The target is an FCD domain-containing protein from Nocardia.

Target sequence: MTWTELHQRTDIVHTVLARAQVDPNDPGLFAGLPDLDRLFGGVDGLLRALANRWDNHLRVKVEQAEFDGKTLVEAYLELAAEQPALRALLDAHTAIGQTTRDRALAR

Starting nanobody, numbered sequentially along the chain: QVQLVESGGGLVQPGGRLRLSCAASGFTSNIYVMQWYRQSPGTERELVAAIEIDAGDTDYGDSVKGRFTISRDNAKTTVYLEMNSLKPEDTATYYCSAYYRKKDYWGRGTQVTVSS

Structure prediction before any mutation:
């Protein structure tokens, strides 16, 4: 991935997270994102990239929770409190996001 | 206030190794790109390496691929540049830079000198 693409991708991610912080169900949440198809493979690709960011963060939280004697649910809730816009975006727009939440909180 | 503080520069012989560090503070989000640039007198600044702090995606200048590695710590507050197989051509002032919300931030630089 090139330097220019790294910059362009961070601008897109900042924009959608800022929009999701205001309203994760905004009908314009994914509108006007320059080069979205090339940089992420469209909205579906962007959503997968955001889900991967969440999964990486959660993996780190779970590893720390094991040392701290915390449960998976506690790690999930801490991360959700730290990154509410990302969680809300994933909950609203992906079946994968909803499934991941259901696994962490249920059973 | 955004602050970027480089350290780790110095004098090293050809074939040697150095590790540069950049401590970053004042960002309210991990969604940014941290970069190393270098500049020799009379030349333009050259991109050396870049890392997107949150996702960890990287890019390297052609002249350093395979020799330099950019990384970050677990807390994502310090970025490193591991420089191996150093050559006299790597002699430059190395600058830490951040791209955050369409703005560039710069450190003061650290000198790397590769000489016999």

Every structure and outcome described here was computed, and none was measured.

The first mutant carried I31D/E52D/D54E/A55G and was expected to bind much less tightly than the starting binder. In CDR1, I31 had rested against the target's T10, V13 and H14, which D31 only grazed. In CDR2, D52 and E54 lacked their predecessors' salt bridges to the target's R53, although E54 kept a hydrogen bond to the target's H57. G55 gave up a faint touch on R53. Lost hydrophobic contact and lost charge pairing probably both mattered, but no single change could be blamed. The starting binder remained the incumbent.

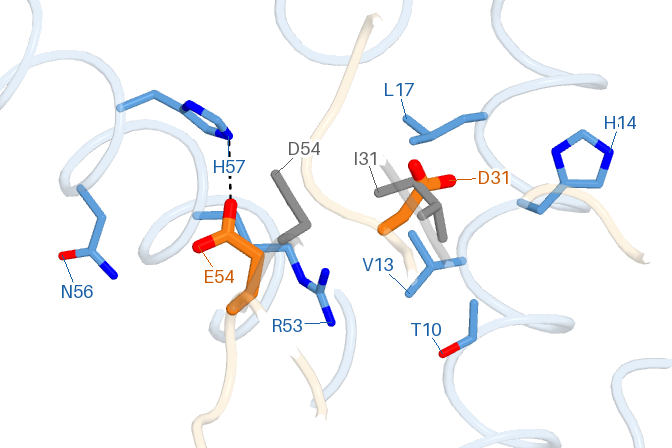
I31D and D54E near the target's T10, V13, H14, R53 and H57, with old side chains in gray, new ones in orange and target residues in blue. Only one of the repeated predictions is pictured each time, with dashes for its possible hydrogen bonds; the text counts only contacts that most of the models share.

Of the incumbent and the I53V mutant, the better predicted binder was the mutant. Neither isoleucine nor valine at this CDR2 position touched the target consistently, and the binder's V33 even lost contact with the target's T10. The contacts therefore did not explain the gain, though the smaller side chain may have suited the loop's own shape. I53V was carried forward.

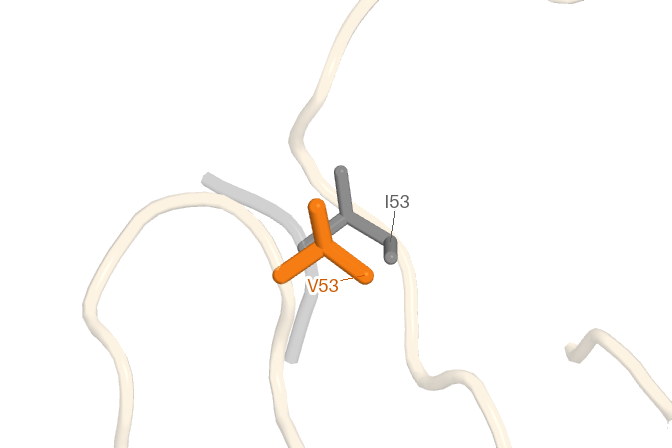
I53V, with no target residue close enough to be drawn.

Next came Y32L, and the predicted outcome was essentially no change in binding. Tyrosine and leucine at this CDR1 position both merely brushed the target's T10, suggesting that the aromatic ring contributed little to the interface. The incumbent stayed.

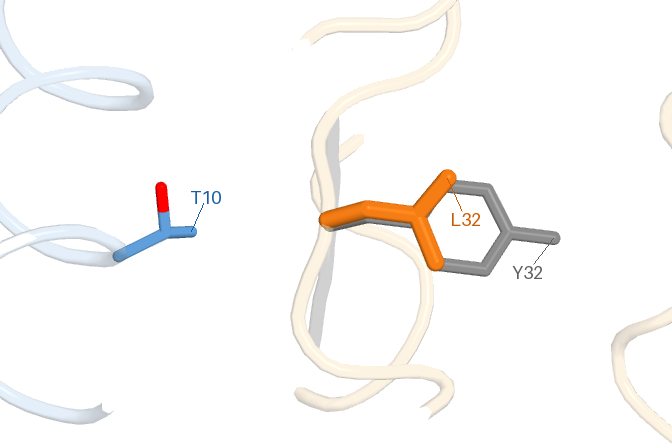
Y32L beside the target's T10.

For the binder carrying S29D, modelled association was favored over the incumbent's. S29 in CDR1 had hardly reached the target's H14, whereas D29 lay against it and formed a hydrogen bond. A carboxylate extends farther than a serine hydroxyl and is a good acceptor for a histidine NH, which plausibly accounted for the gain. This mutant became the incumbent.

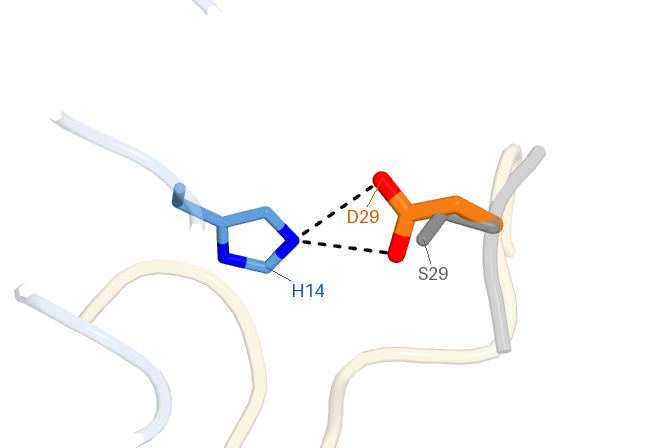
S29D beside the target's H14.

With E52D, the binder was expected to bind less tightly. E52 had contacted the target's T10 and formed a salt bridge with its R53. Aspartate, one methylene shorter, only skimmed the target's L6 and T10. New contacts from the binder's N30 to the target's H57 and from V33 to T10 apparently did not make up for the lost bridge in this background. The change was dropped.

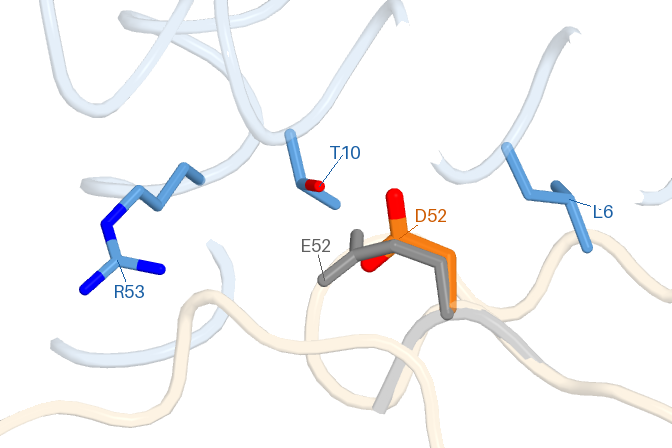
E52D among the target's L6, T10 and R53.

Between the incumbent and N30D/Y32L/E52D/R101L, the predictions preferred the mutant. N30 in CDR1 had made no lasting contact, but D30 formed a salt bridge with the target's R53 and a hydrogen bond to its H57, while the binder's D54 lost its own bond to H57. The binder's I31 also gained contact with R53. L32 and D52 stayed marginal, and L101 in CDR3 leaned on the target's H14 as arginine had. D30 may have replaced the charge pairing that E52 gave up, although its contribution was not isolated. All four changes were carried forward.

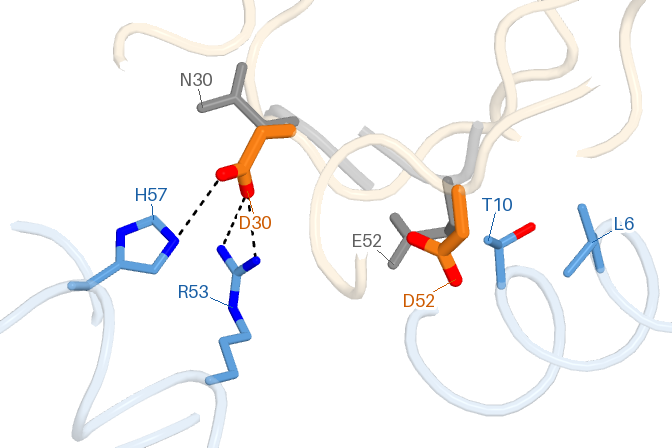
E52D and N30D with the target's L6, T10, R53 and H57.

The reversal D52E left predicted binding about the same. Glutamate regained contact with the target's T10 and formed a salt bridge, this time with its R9. The binder's D54 recovered its hydrogen bond to the target's H57, while D57 lost touch with the target's M1. The longer acid seemed to matter less once D30 was paired with R53, and E52D was unlikely to have driven the preceding gain. The incumbent kept D52.

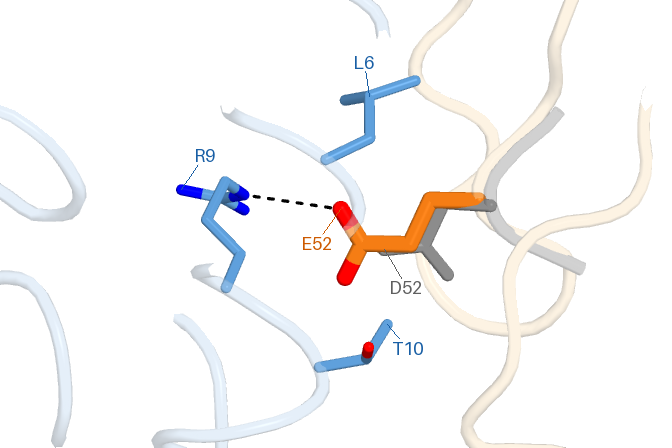
D52E near the target's L6, R9 and T10.

Modelled association of the Y100S mutant was strongly disfavored relative to the incumbent's. Y100 in CDR3 had lain against the target's H14, and with serine the binder could not be placed reliably on the target. The large ring may have both covered the histidine and supported the loop, but there were no trustworthy new contacts to confirm this. Y100 was retained.

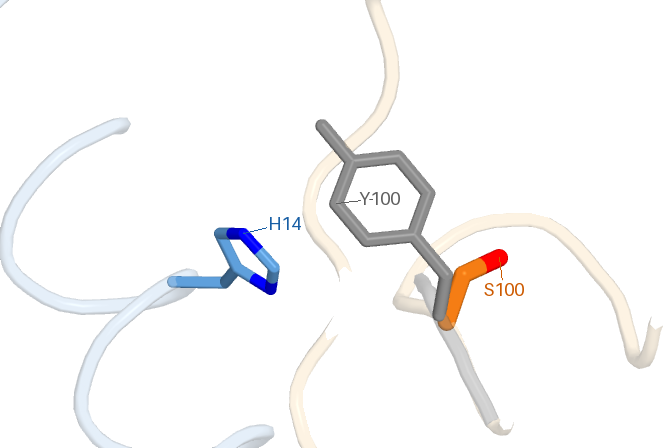
Y100S near the target's H14, with the mutant laid onto the incumbent's pose.

With Y99L, the binder was expected to bind far more weakly. Y99 in CDR3 had pressed against the target's H7 and D11 and formed a hydrogen bond to D11. Leucine has neither a flat ring nor a hydroxyl, so it probably could not fill this role, and the mutant yielded no dependable binding geometry. The incumbent stood.

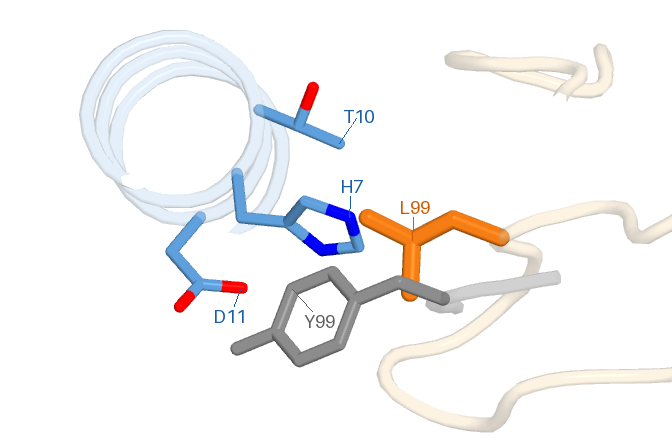
Y99L with the target's H7, T10 and D11.

Of the incumbent and D30F/I31T/D59S/Y99L, the better predicted binder was the incumbent, by a wide margin. F30 lost the links to the target's R53 and H57, T31 kept contact only with its V13 and H14, and L99 scarcely met its H7. In CDR2, S59 formed hydrogen bonds to the backbone of the target's M1 and W3 but no longer covered T2. The binder shifted, gaining a salt bridge from D52 to R53 but losing the bond from D29 to H14. Y99L had already been damaging alone, so the cost of the other changes was unclear. None was kept.

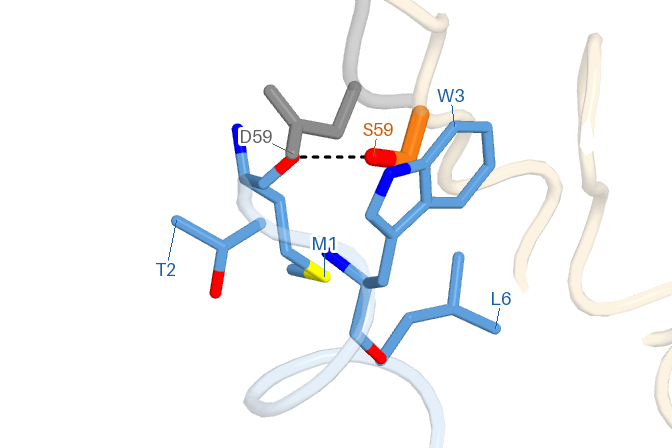
D59S beside the target's M1, T2, W3 and L6.

The next change was L32D, and the computed outcome was a steep decline in binding. Where L32 had just brushed the target's T10, D32 sat against it, formed a hydrogen bond to the target's H14 and made a salt bridge with its R53. However, the binder's D29 lost its bond to H14, and I31 came away from the target's T10 and V13. The new acid seemed to win its contacts by disturbing more valuable ones, and it was discarded.

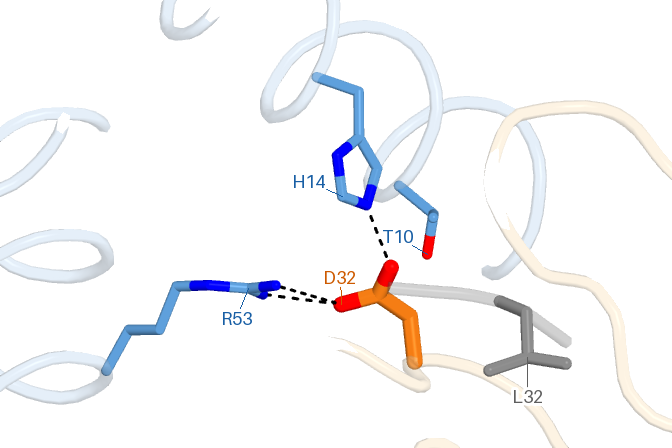
L32D with the target's T10, H14 and R53.

For I31L/D59F/Y99R/Y100S, predicted association fell far below the incumbent's. The changes replaced the binder's I31 on the target's T10, V13 and H14, its D59 at the target's N-terminus, and the CDR3 tyrosines that met the target's H7, D11 and H14. No reliable arrangement of the complex emerged. Y100S alone had done similar harm, so little could be learned about the other changes, and the incumbent remained.

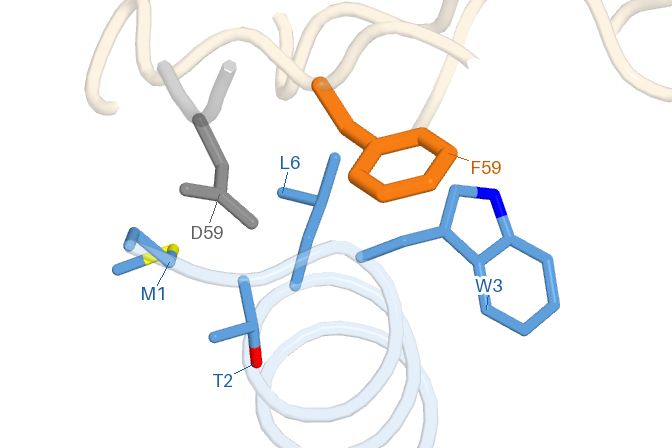
D59F near the target's M1, T2, W3 and L6.

With D30N/L32R/V33N/Y100G, the binder was expected to bind much less tightly. These changes removed the charge paired with the target's R53, introduced a positive charge nearby, made the side chain facing its L6 and H7 polar, and took away the ring against its H14. Any of these might have hurt, but the mutant's placement was too uncertain for its contacts to be read. It was set aside.

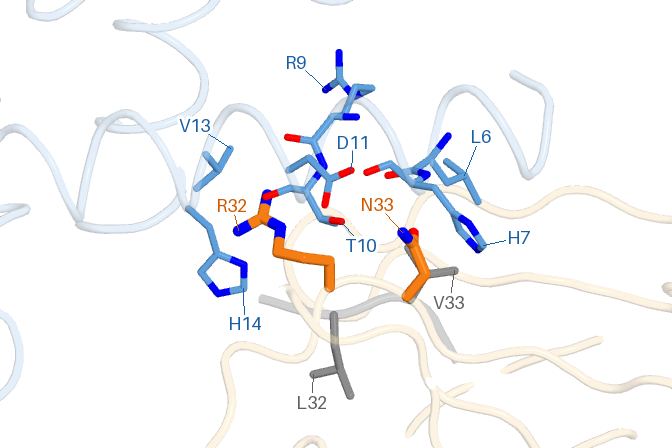
V33N and L32R near the target's L6, H7, T10 and H14, with the mutant laid onto the incumbent's pose.

Between the incumbent and the V33Q mutant, the predictions strongly preferred the incumbent. V33 in CDR1 had nestled against the target's L6 and H7. Glutamine kept those contacts and added hydrogen bonds to H7, including its backbone. Meanwhile the binder's Q35 lost its own bond to H7, I31 lost the target's T10, and D59 no longer rested on the target's W3. The longer side chain probably crowded its neighbors, and valine was retained.

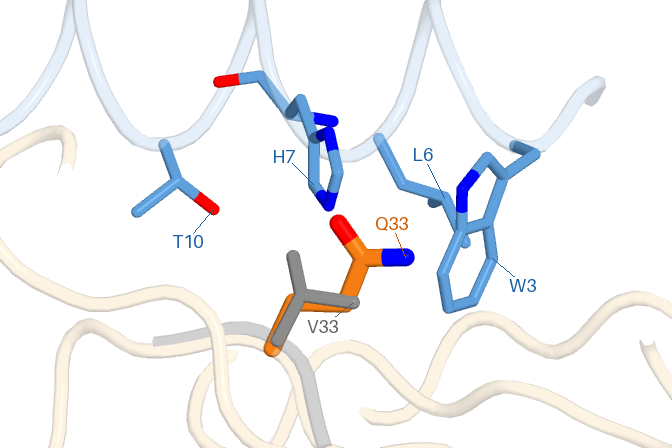
V33Q among the target's W3, L6, H7 and T10.

The changes D29G/I31L/L32V/Y100L brought a large predicted decline in binding. G29 could not form the hydrogen bond to the target's H14, and L100 only grazed that histidine. L31 still met the target's V13 and H14 but lost its T10 and R53, while V32 had no regular partner. The binder's D54 regained its bond to the target's H57. Weaker coverage of H14 and its surroundings was a plausible shared cause, and the incumbent stayed.

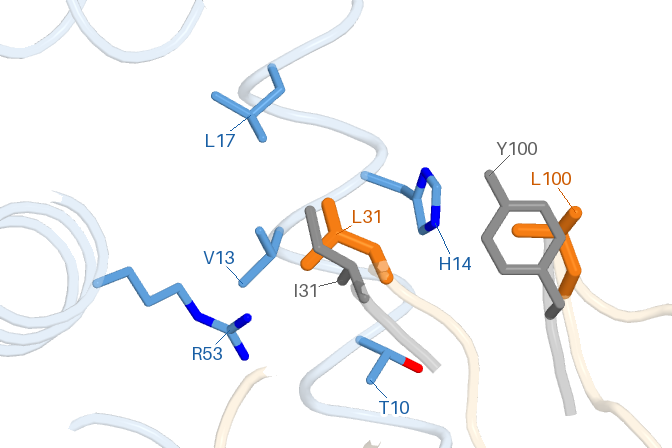
I31L and Y100L with the target's T10, V13, H14, L17 and R53.

For the binder carrying D59Y, modelled association was on par with the incumbent's. D59 had lain along the target's M1, T2 and W3, with a hydrogen bond to the W3 backbone. Tyrosine lost that bond and the M1 contact but still covered T2 and W3, and the binder's V33 regained the target's T10. The ring's broad surface may have offset the missing bond. D59 was kept.

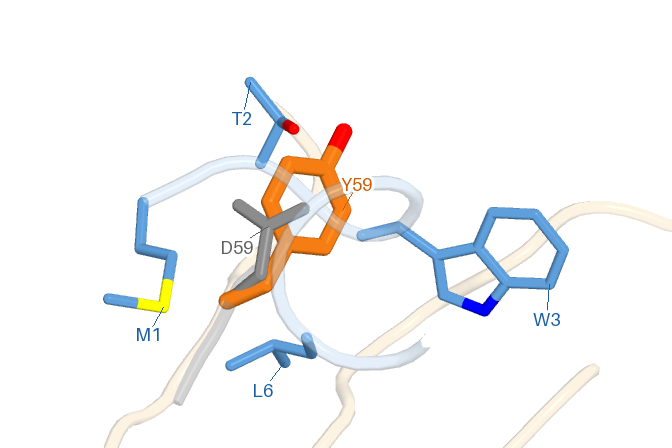
D59Y beside the target's M1, T2, W3 and L6.

With V33L, the binder was expected to bind far less tightly. Leucine met the target's L6 and H7 just as valine had, but the binder's I31 again lost the target's T10, and Q35 again lost its hydrogen bond to H7. Because a polar and a hydrophobic replacement disrupted the same neighbors, excess size was a likelier cause than polarity. The incumbent held.

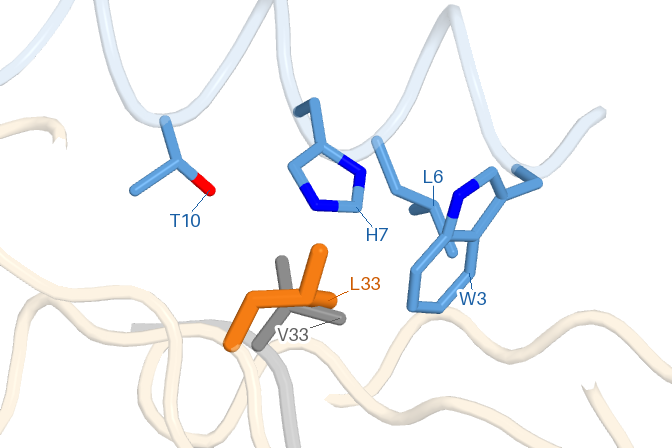
V33L among the target's W3, L6, H7 and T10.

Of the incumbent and D30K/D54N/D57L/L101M, the incumbent was by far the better predicted binder. K30 hardly touched the target's R53 and H57, and N54 offered R53 a hydrogen bond in place of a salt bridge. L57 moved from the target's M1 to its L6 and R9, while M101 preserved the contact with its H14. Removing the acids around R53 and bringing in a like charge was the most plausible cause, though it was not tested separately. None of these changes was kept.

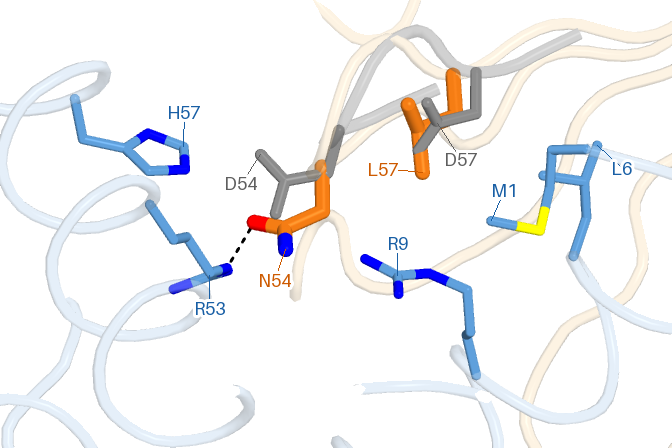
D54N and D57L with the target's M1, L6, R9, R53 and H57.

Another mutant carried D57H, and the computed outcome for binding was no real change. The binder's new CDR2 histidine rested on the target's M1 much as aspartate had. The binder's V33 gained contact with the target's T10, while D59 stopped leaning on its W3. This position did not appear to need a negative charge, and the incumbent stayed.

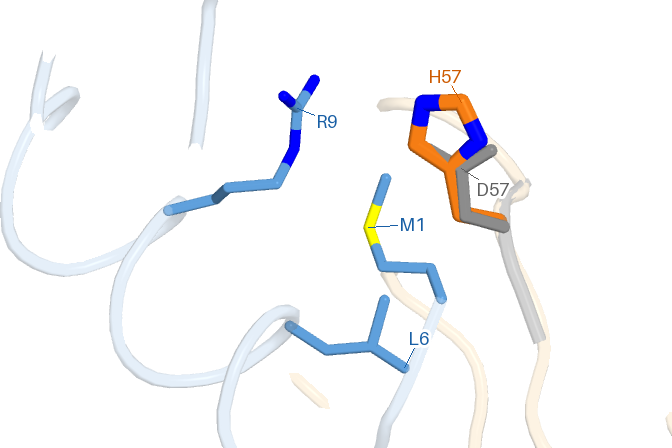
D57H near the target's M1, L6 and R9.

The best design overall carried S29D/N30D/Y32L/E52D/I53V/R101L. It was predicted to bind far better than the starting nanobody, and its interface was modelled with confidence.

Final sequence: QVQLVESGGGLVQPGGRLRLSCAASGFTDDILVMQWYRQSPGTERELVAAIDVDAGDTDYGDSVKGRFTISRDNAKTTVYLEMNSLKPEDTATYYCSAYYLKKDYWGRGTQVTVSS

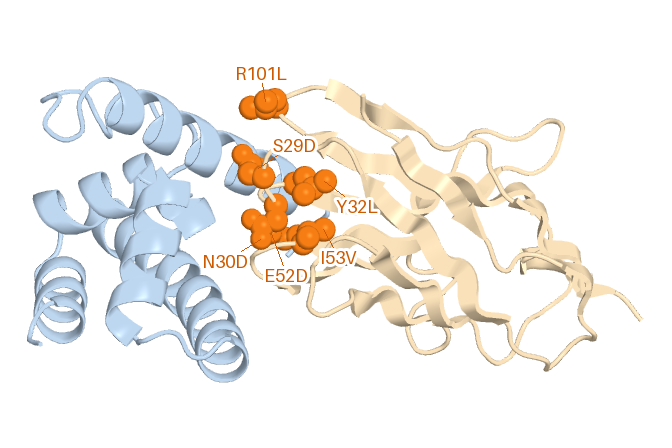
The whole final complex, with the target in pale blue, the binder in pale orange and the side chains that differ from the start as orange spheres.

For this target, the predictions favored a binder that covered the helical face from L6 to H14 and met R53 with acidic side chains. On the binder, that meant aspartates at 30 and 54 to pair with the target's R53, with D30 also reaching its H57, and an aspartate at 29 to form a hydrogen bond to its H14. Hydrophobic I31 lay across the target's T10, V13 and H14, although it was never changed alone. Position 33 favored a compact valine against the target's L6 and H7, leaving room for Q35 to bond to H7. Tyrosine was preferred at both 99, facing the target's H7 and D11, and 100, against its H14. Valine was favored over isoleucine at 53, for reasons the contacts did not reveal.

There was more freedom near the target's N-terminus, where the binder accepted histidine at 57 or tyrosine at 59, and position 52 took either acid once D30 was present. The predictions argued against replacing the CDR3 tyrosines, enlarging residue 33, putting an acid at 32, or stripping the negative charge from around the target's R53. Added hydrogen bonds and salt bridges were not favored when they came at the expense of the neighboring contacts already in place.